Shaping a minibinder against the sulfurtransferase TusD

A glutamine sits one place from the end of the target's chain, a polar residue in a strand beside a largely hydrophobic patch. The target is the sulfurtransferase TusD from Pseudidiomarina aestuarii, and the binder is a helical protein of 93 residues. Every structure here is a model, and every effect on binding comes from computation rather than experiment.

Target sequence: MAALVLALHQSLDEGVPLQQSSLLAYHYAQAALLSGHQILQVFFYQDAVQLARCDLHDPLLKTTQQLWQQLAQQHDFDLVYCATIAEREFGLQREDIAVGFIGAGVTEFAQAAARANRVLQF

Starting binder sequence: MSILEEIAIAEKKFLELIKSAKSEEERKYVYHLYQEYFSAQLQKLVEKMKNAKNKEELEKAIKEFAEAFIQFYKIRRLLMEIFKELNKQDKKN

A model of the two together, with the target as the first chain:
């Protein structure tokens, strides 16, 4: 059993292999939990902060967000978005964020990583 | 040498590599190598945090992780911008 933190950089983007997308990260997280590993936190950084938006209209993005929300609830881990990036790069305020996502910074992610065995990036 | 100095050296090397790559496939490979380097460095910093002997060392290591994390993503963004620009030029040729 290993304690993991995941850092996501891209929602479902464009010009980068699909295995680095948030949906691929979700499937990894699900498999890790089924294998008896623990997830302490999933950190949404850079472009991936947009997956935390309350106003997603793209069906694939909306479904991906719901899958993350369900998985986090079922296994009791945090979905954390970088509030600094969300505000500074995308103009997102707390009211623009879906229920179930927590705003924090890179320092708070580092504190979670200090309690983990592995940091995985997607 | 500090982790930030190591990252600065790596930035220069990866910028040279991606600019010298002659195809989209080569640029994807350079980007992949950067991601592997980034992941390995973060794991080293995780081990440093786990090996901290007291709260002061732990807090210092956490700050170092956070600073490195931010710098690694700045470099990632720069590499992606260059990747997109050079692939766009190749399509015009």
């Amino acid at each position: 059993m290993a304690a993991l933190v995941l850092a996501l950089h891209q929602s479902l983007d464009e010009g980068v292999p699909l295995q680095q997308s948030s949906l691929l990260a979700y499937h990894y997280a699900q498999a890790a939990l089924l294998s008896g590993h623990q997830i302490l936190q999933v950190f949404f950084y850079q472009d991936a902060v947009q997956l935390a938006r309350c106003d997603l209209h793209d069906p694939l993005l909306k479904t991906t967000q719901q899958l993350w929300q369900q998985l986090a609830q079922q296994h009791d881990f945090d979905l954390v978005y970088c509030a600094t990036i969300a505000e500074r790069e995308f103009g997102l305020q707390r009211e623009d964020i879906a229920v179930g996502f927590i705003g924090a910074g890179v320092t708070e992610f580092a504190q979670a990583a200090a309690r983990a065995n592995r940091v995985l990036q997607f | 040498m500090s982790i930030l100095e190591e990252i600065a050296i790596a930035e220069k090397k990866f910028l040279e590599l991606i600019k010298s790559a002659k195809s989209e496939e080569e640029r994807k490979y350079v980007y992949h190598l950067y991601q592997e380097y980034f992941s390995a460095q973060l794991q080293k910093l995780v081990e440093k945090m786990k090996n901290a002997k007291n709260k002061e060392e732990l807090e210092k290591a956490i700050k170092e992780f956070a600073e490195a994390f931010i710098q690694f993503y700045k470099i990632r963004r720069l590499l992606m911008e260059i990747f997109k620009e050079l692939n766009k030029q190749d399509k015009k040729n």

The binder's second and third helices face the target. Each variant mutates the running best, initially the starting design, and is compared with it.

Binder M80, in the third helix, has no steady contact with the target. What is the verdict on M80S?

Prediction: detrimental. The serine only grazes target L12. Elsewhere, binder Y31 gains contact with L12, while binder Q43 stops packing against target R118. These shifts offer no clear explanation.

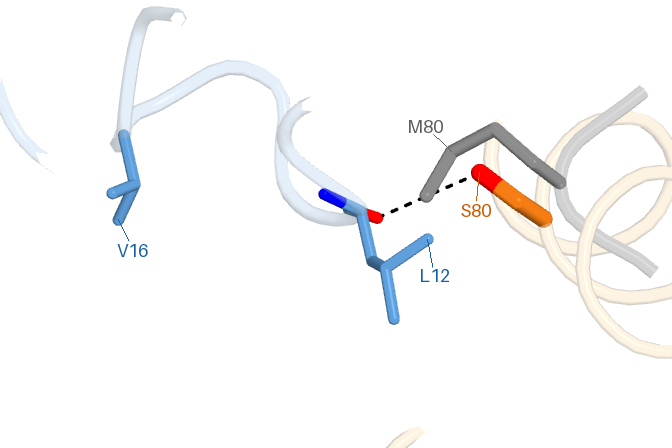
M80S near target L12 and V16, with the old side chain in gray, the new one in orange and target residues in blue. Only one of the repeated predictions is pictured each time, with dashes for its possible hydrogen bonds; some don't hold up in repeat predictions, and the text doesn't count them.

Binder K63, also in the third helix, makes no lasting contact either. Does K63Q help, hurt or leave binding unchanged?

Prediction: it hurts badly. The glutamine just brushes target T107. The mutation removes a positive charge, but the contacts do not explain so large an effect.

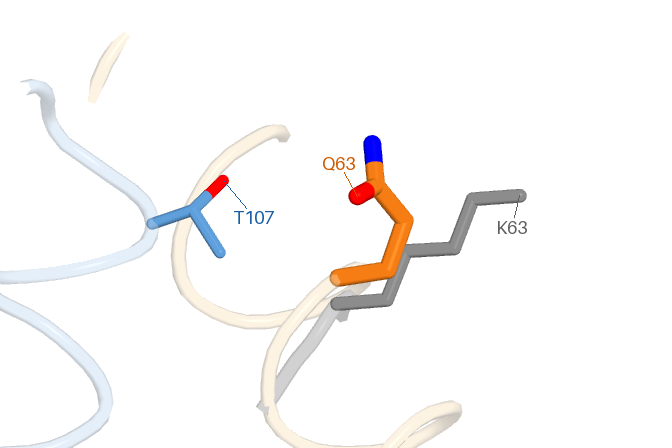
K63Q beside target T107.

Binder S39, in the second helix, lightly touches target Q121, and binder R77, in the third, forms a salt bridge with target E89. Would you agree that S39W with R77K binds better than the running best?

Prediction: disagree; it binds far worse. The model cannot place this variant with confidence. Tryptophan may crowd the target's strand, or the shorter lysine may serve the salt bridge poorly, but the two effects cannot be separated.

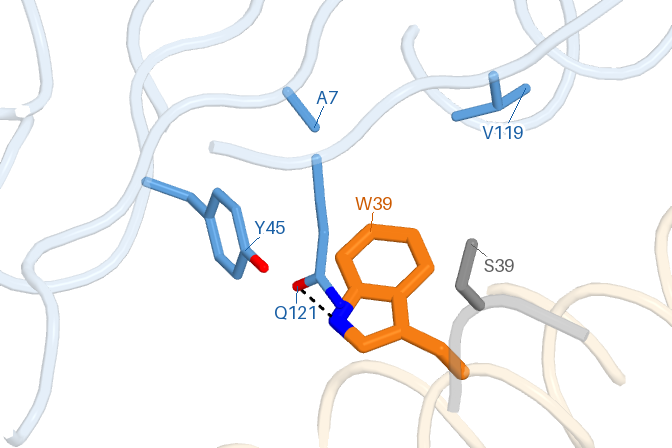
S39W with target A7, Y45, V119 and Q121.

Binder F69, in the third helix, nestles among target A7, F43, Y45, V106 and F109. How does F69N compare with the running best in affinity?

Prediction: it falls far short, and no reliable binding arrangement emerges. A small polar amide probably cannot fill the hydrophobic pocket that the ring occupies, and burying it would cost hydrogen bonds to water.

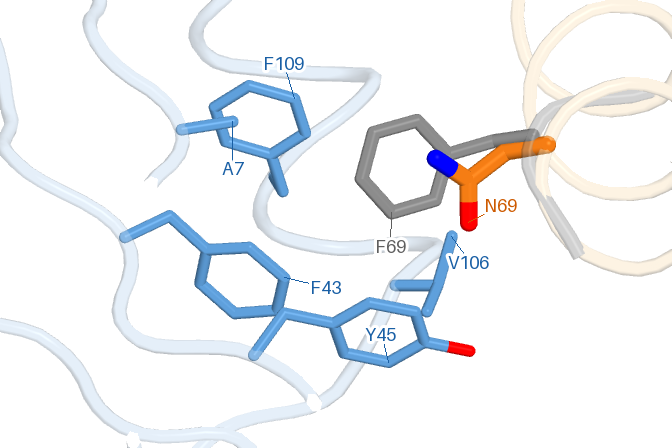
F69N, laid onto the earlier design's pose, among target A7, F43, Y45, V106 and F109.

Binder L42, in the second helix, has no steady target contact, while binder K84, late in the third, pairs with the charge of target E14. Is L42P with K84H affinity-enhancing, affinity-reducing or affinity-neutral?

Prediction: strongly affinity-reducing, with the binder's placement left uncertain. Proline tends to break helices, and a mostly uncharged histidine is a poor salt-bridge partner. Either could be responsible.

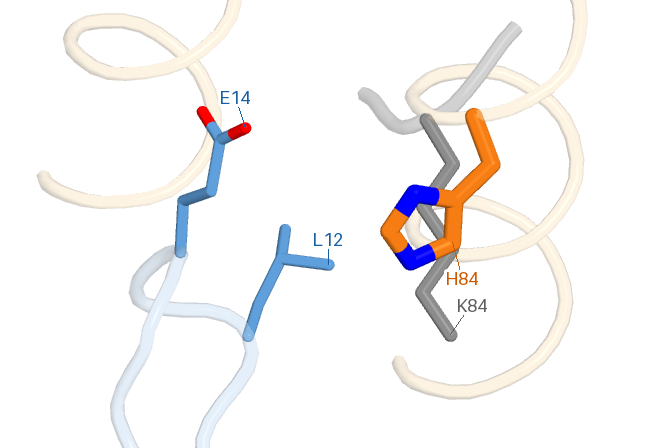
K84H near target L12 and E14.

Binder I70, in the third helix, rests against target V106. Is the I70Q variant worse at binding than the running best?

Prediction: yes, far worse. Glutamine still reaches V106, and binder R76 gains a hydrogen bond to the backbone of target Q10. The likely problem is that a polar amide suits a valine's hydrophobic surface less well than isoleucine does.

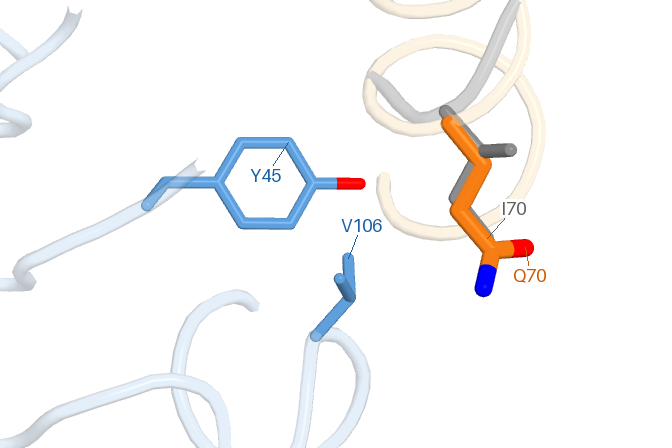
I70Q beside target Y45 and V106.

Binder Y73, in the third helix, lies against target H9, Y45 and Q46, whereas binder L42 has no regular partner on the target. What is the verdict on L42A with Y73F?

Prediction: severely detrimental. No dependable model of the complex results. Trimming the leucine might loosen the binder's own helix packing, but the ring loses its hydroxyl at the same time, so this variant cannot assign blame.

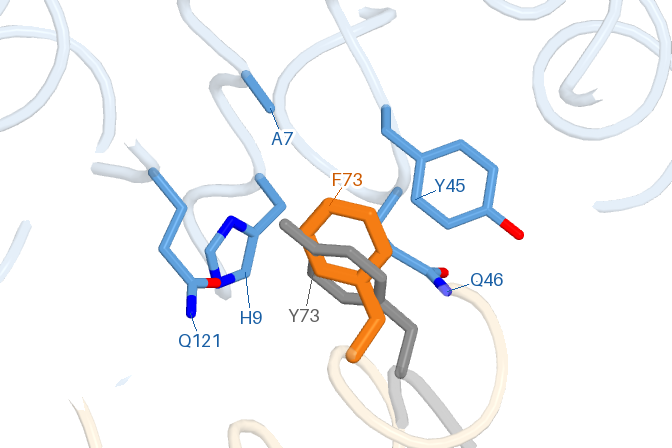
Y73F with target A7, H9, Y45, Q46 and Q121.

Binder I62, early in the third helix, leans on target Q111. How would you rate I62M: helpful, harmful or neutral?

Prediction: very harmful, and the model is unsure where the binder sits. Both residues are hydrophobic, so shape may matter here, with compact, branched isoleucine fitting the target's helix better than flexible methionine.

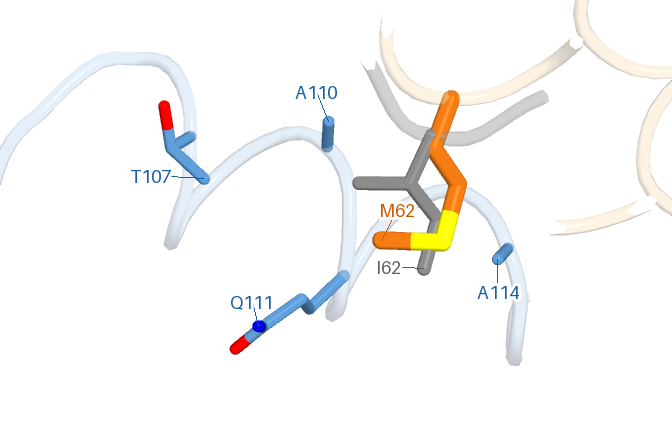
I62M near target T107, A110, Q111 and A114.

Binder F38, in the second helix, presses against target Q121. Suppose someone claims that F38L is a better binder than the running best. Do you agree?

Prediction: disagree; it binds much worse. Leucine hardly reaches Q121. Binder Y31 picks up target L12, but binder F65 loses target V119 and binder Y73 loses target H9. Leucine may be too short for this spot, letting the binder shift.

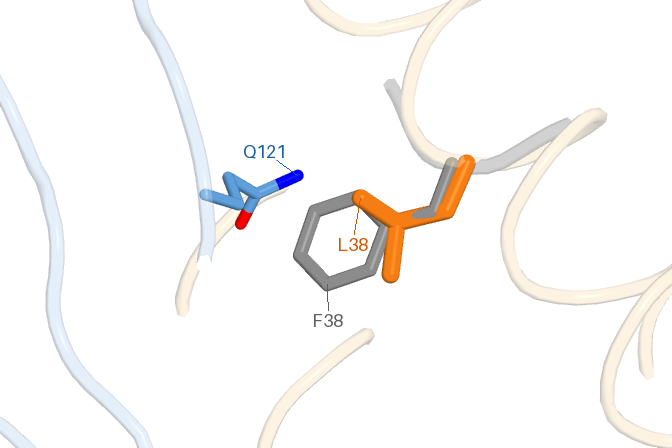
F38L beside target Q121.

Binder Q43, in the second helix, hydrogen-bonds to the backbone of target N117 and V119 and packs against target R118. Binder I70 contacts target V106. How does the affinity of Q43R with I70V compare with that of the running best?

Prediction: it falls well short. Valine keeps the V106 contact, but arginine finds no steady partner. Binder F65 also loses target V119, though binder R76 bonds to the backbone of target Q10. Losing the amide's backbone bonds is a plausible cause, although the smaller valine may contribute.

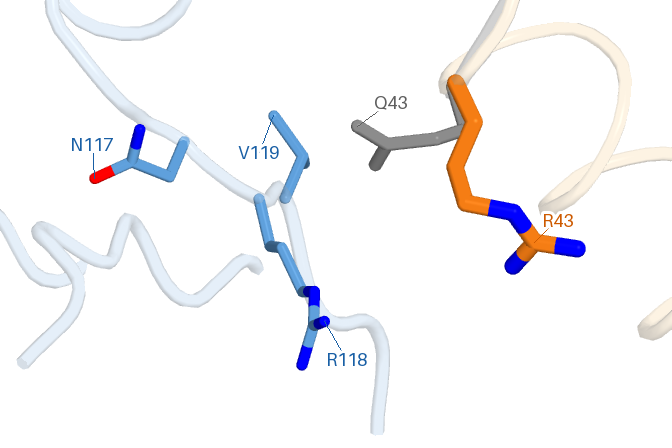
Q43R facing target N117, R118 and V119.

Binder F38 packs against target Q121, and binder Y73 against target H9, Y45 and Q46. Does F38M with Y73F enhance affinity, reduce it or leave it alone?

Prediction: it enhances affinity, and this variant becomes the running best. Methionine stays against Q121, perhaps because it reaches farther than leucine. F73 keeps the tyrosine's partners and adds a hydrogen bond from its backbone to Q46, which binder R77 now also touches. Neither mutation can be credited alone, but Y73F is evidently tolerable here, which casts suspicion on L42A in the earlier pairing.

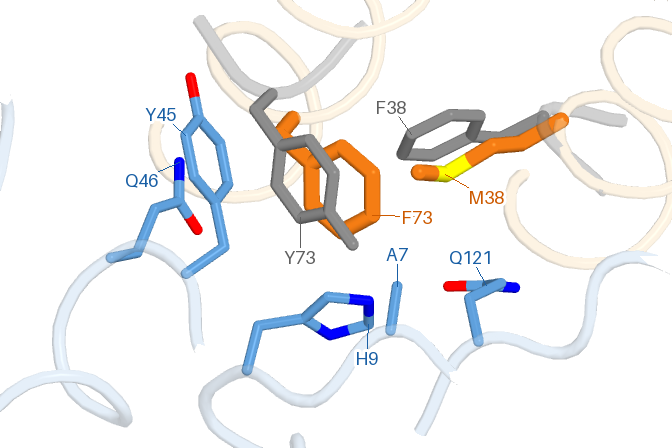
F38M and Y73F with target A7, H9, Y45, Q46 and Q121.

Binder E24, in the second helix, makes no steady target contact, while binder Q43 still bonds to the backbone of target N117 and V119 and leans on R118. Is E24R with Q43H worse at binding than the running best?

Prediction: yes, much worse. Neither new residue holds on to the target. Binder R76 trades its hydrogen bond to target Q121 for contact with target L12, binder V46 loses target V119, and binder R77 loses target Q46. Histidine may be unable to reproduce the amide's bonds, though the charge reversal at 24 cannot be excluded as a cause.

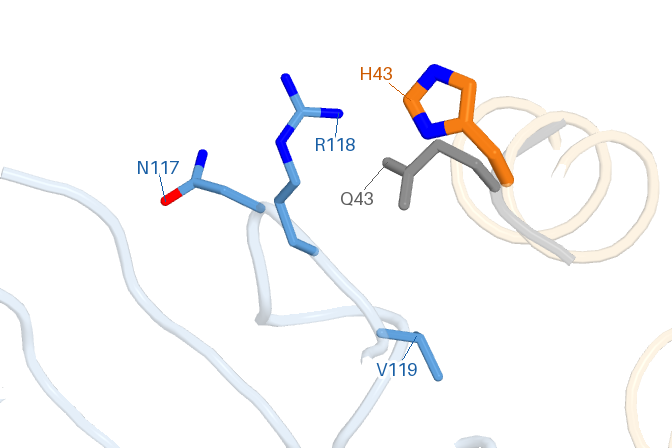
Q43H facing target N117, R118 and V119.

In the running best's second helix, Q35 grazes target Q121 and S39 hydrogen-bonds to it. What is the verdict on Q35L with S39Y?

Prediction: highly detrimental, with no trustworthy fit to the target. As with S39W, a bulky ring at 39 may lack room beside the strand. Both rings arrive with a second mutation, however, so this remains an inference.

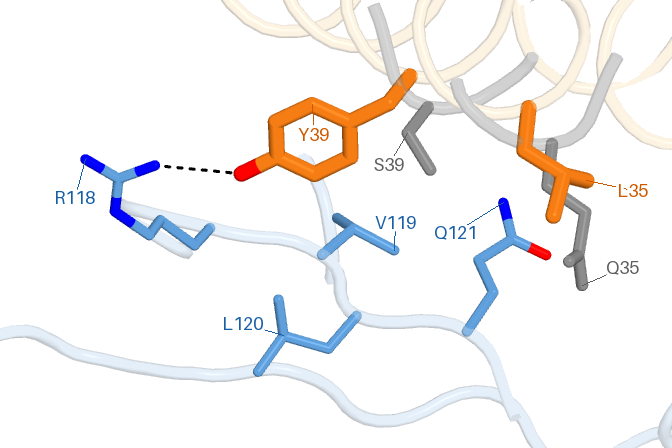
Q35L and S39Y along target R118, V119, L120 and Q121.

Binder Q43 contacts target R118 and the backbone of target N117 and V119. Does Q43N help, hurt or make no difference?

Prediction: it helps, and joins F38M and Y73F in the running best. Asparagine keeps the R118 contact and the V119 backbone bond, although the N117 bond disappears, as does the bond from binder S39 to target Q121. Unlike arginine and histidine, it retains an amide, and its shorter length may suit the distance to the strand. The contacts alone do not account for the gain.

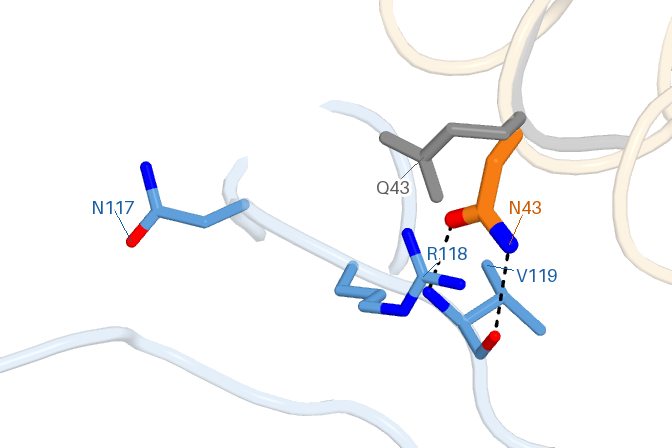
Q43N facing target N117, R118 and V119.

Binder K50, in the second helix, now only skims target A114, A116 and N117. Binder F65, in the third, covers target F109, A110, A113 and V119. Do you agree that K50Y with F65V binds better than the running best?

Prediction: disagree; it binds far worse, and its position on the target is unresolved. Valine probably leaves much of that hydrophobic surface uncovered, though the tyrosine could also interfere.

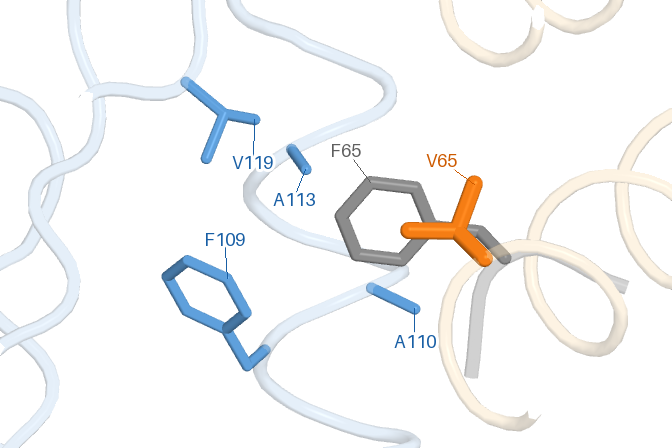
F65V, laid onto the earlier design's pose, with target F109, A110, A113 and V119.

Binder M80 still lacks a steady target contact. How does M80S compare in affinity with the current running best?

Prediction: it matches closely, and is not carried forward. The serine just brushes target V16. The same mutation is unfavorable in the starting design, so its effect may depend on the rest of the binder, though the contacts do not show how.

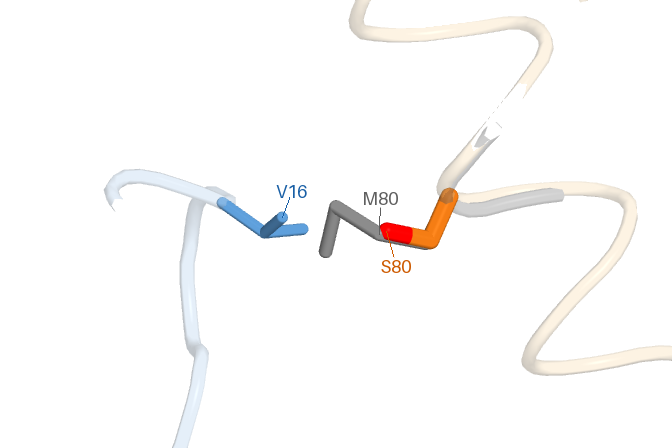
M80S near target V16.

Neither binder H32, in the second helix, nor binder F83, in the third, touches the target consistently. Would you class H32G with F83Y as affinity-enhancing, affinity-reducing or affinity-neutral?

Prediction: affinity-reducing. Glycine makes no steady contact, and tyrosine only glances off target V16. Glycine might destabilize its helix, but the contacts do not settle the cause.

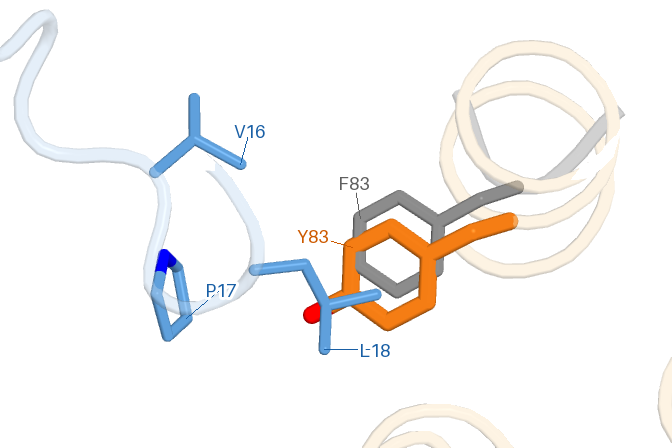
F83Y near target V16, P17 and L18.

The best design overall carries F38M, Q43N and Y73F. It is predicted to bind better than the starting design, and its interface is modelled with confidence.

Final binder sequence: MSILEEIAIAEKKFLELIKSAKSEEERKYVYHLYQEYMSAQLNKLVEKMKNAKNKEELEKAIKEFAEAFIQFFKIRRLLMEIFKELNKQDKKN

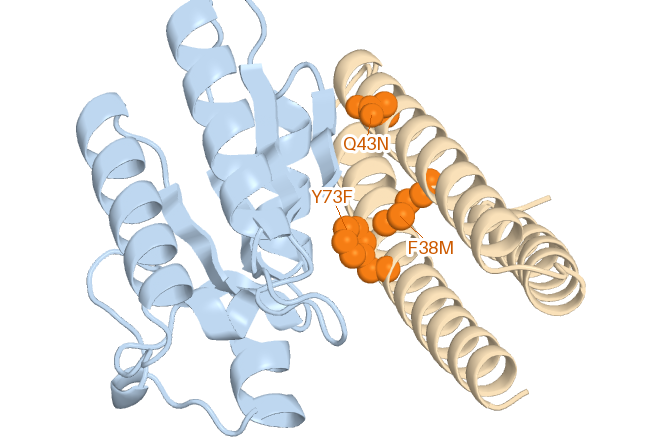
The final complex, with the target in pale blue, the binder in pale orange and the side chains that differ from the start as orange spheres.

What does this target want from a binder? The predictions favor a hydrophobic center on the third helix: F69 in the pocket of target A7, F43, Y45, V106 and F109, with F65 over target F109, A110, A113 and V119. Isoleucine is favored at binder 62 and 70, against the target's helix. Binder V46, M49 and A66 extend this surface, though they remain untested.

At the polar edges, the predictions favor an amide at binder 43, preferably asparagine, bonding to the backbone of target V119. They also favor M38 against target Q121 together with F73 against target H9, Y45 and Q46. The best design keeps a small serine at binder 39, R76 bonded to target Q121 and R77 paired with target E89, although none of these is tested alone.

The predictions argue against polar side chains at binder 69 and 70, leucine at 38, methionine at 62 and glutamine at 63. On the weaker evidence of paired mutations, they also discourage bulky rings at 39, arginine or histidine at 43, a smaller residue at 65 and replacing L42. Even a residue with no steady target contact is not necessarily free to change.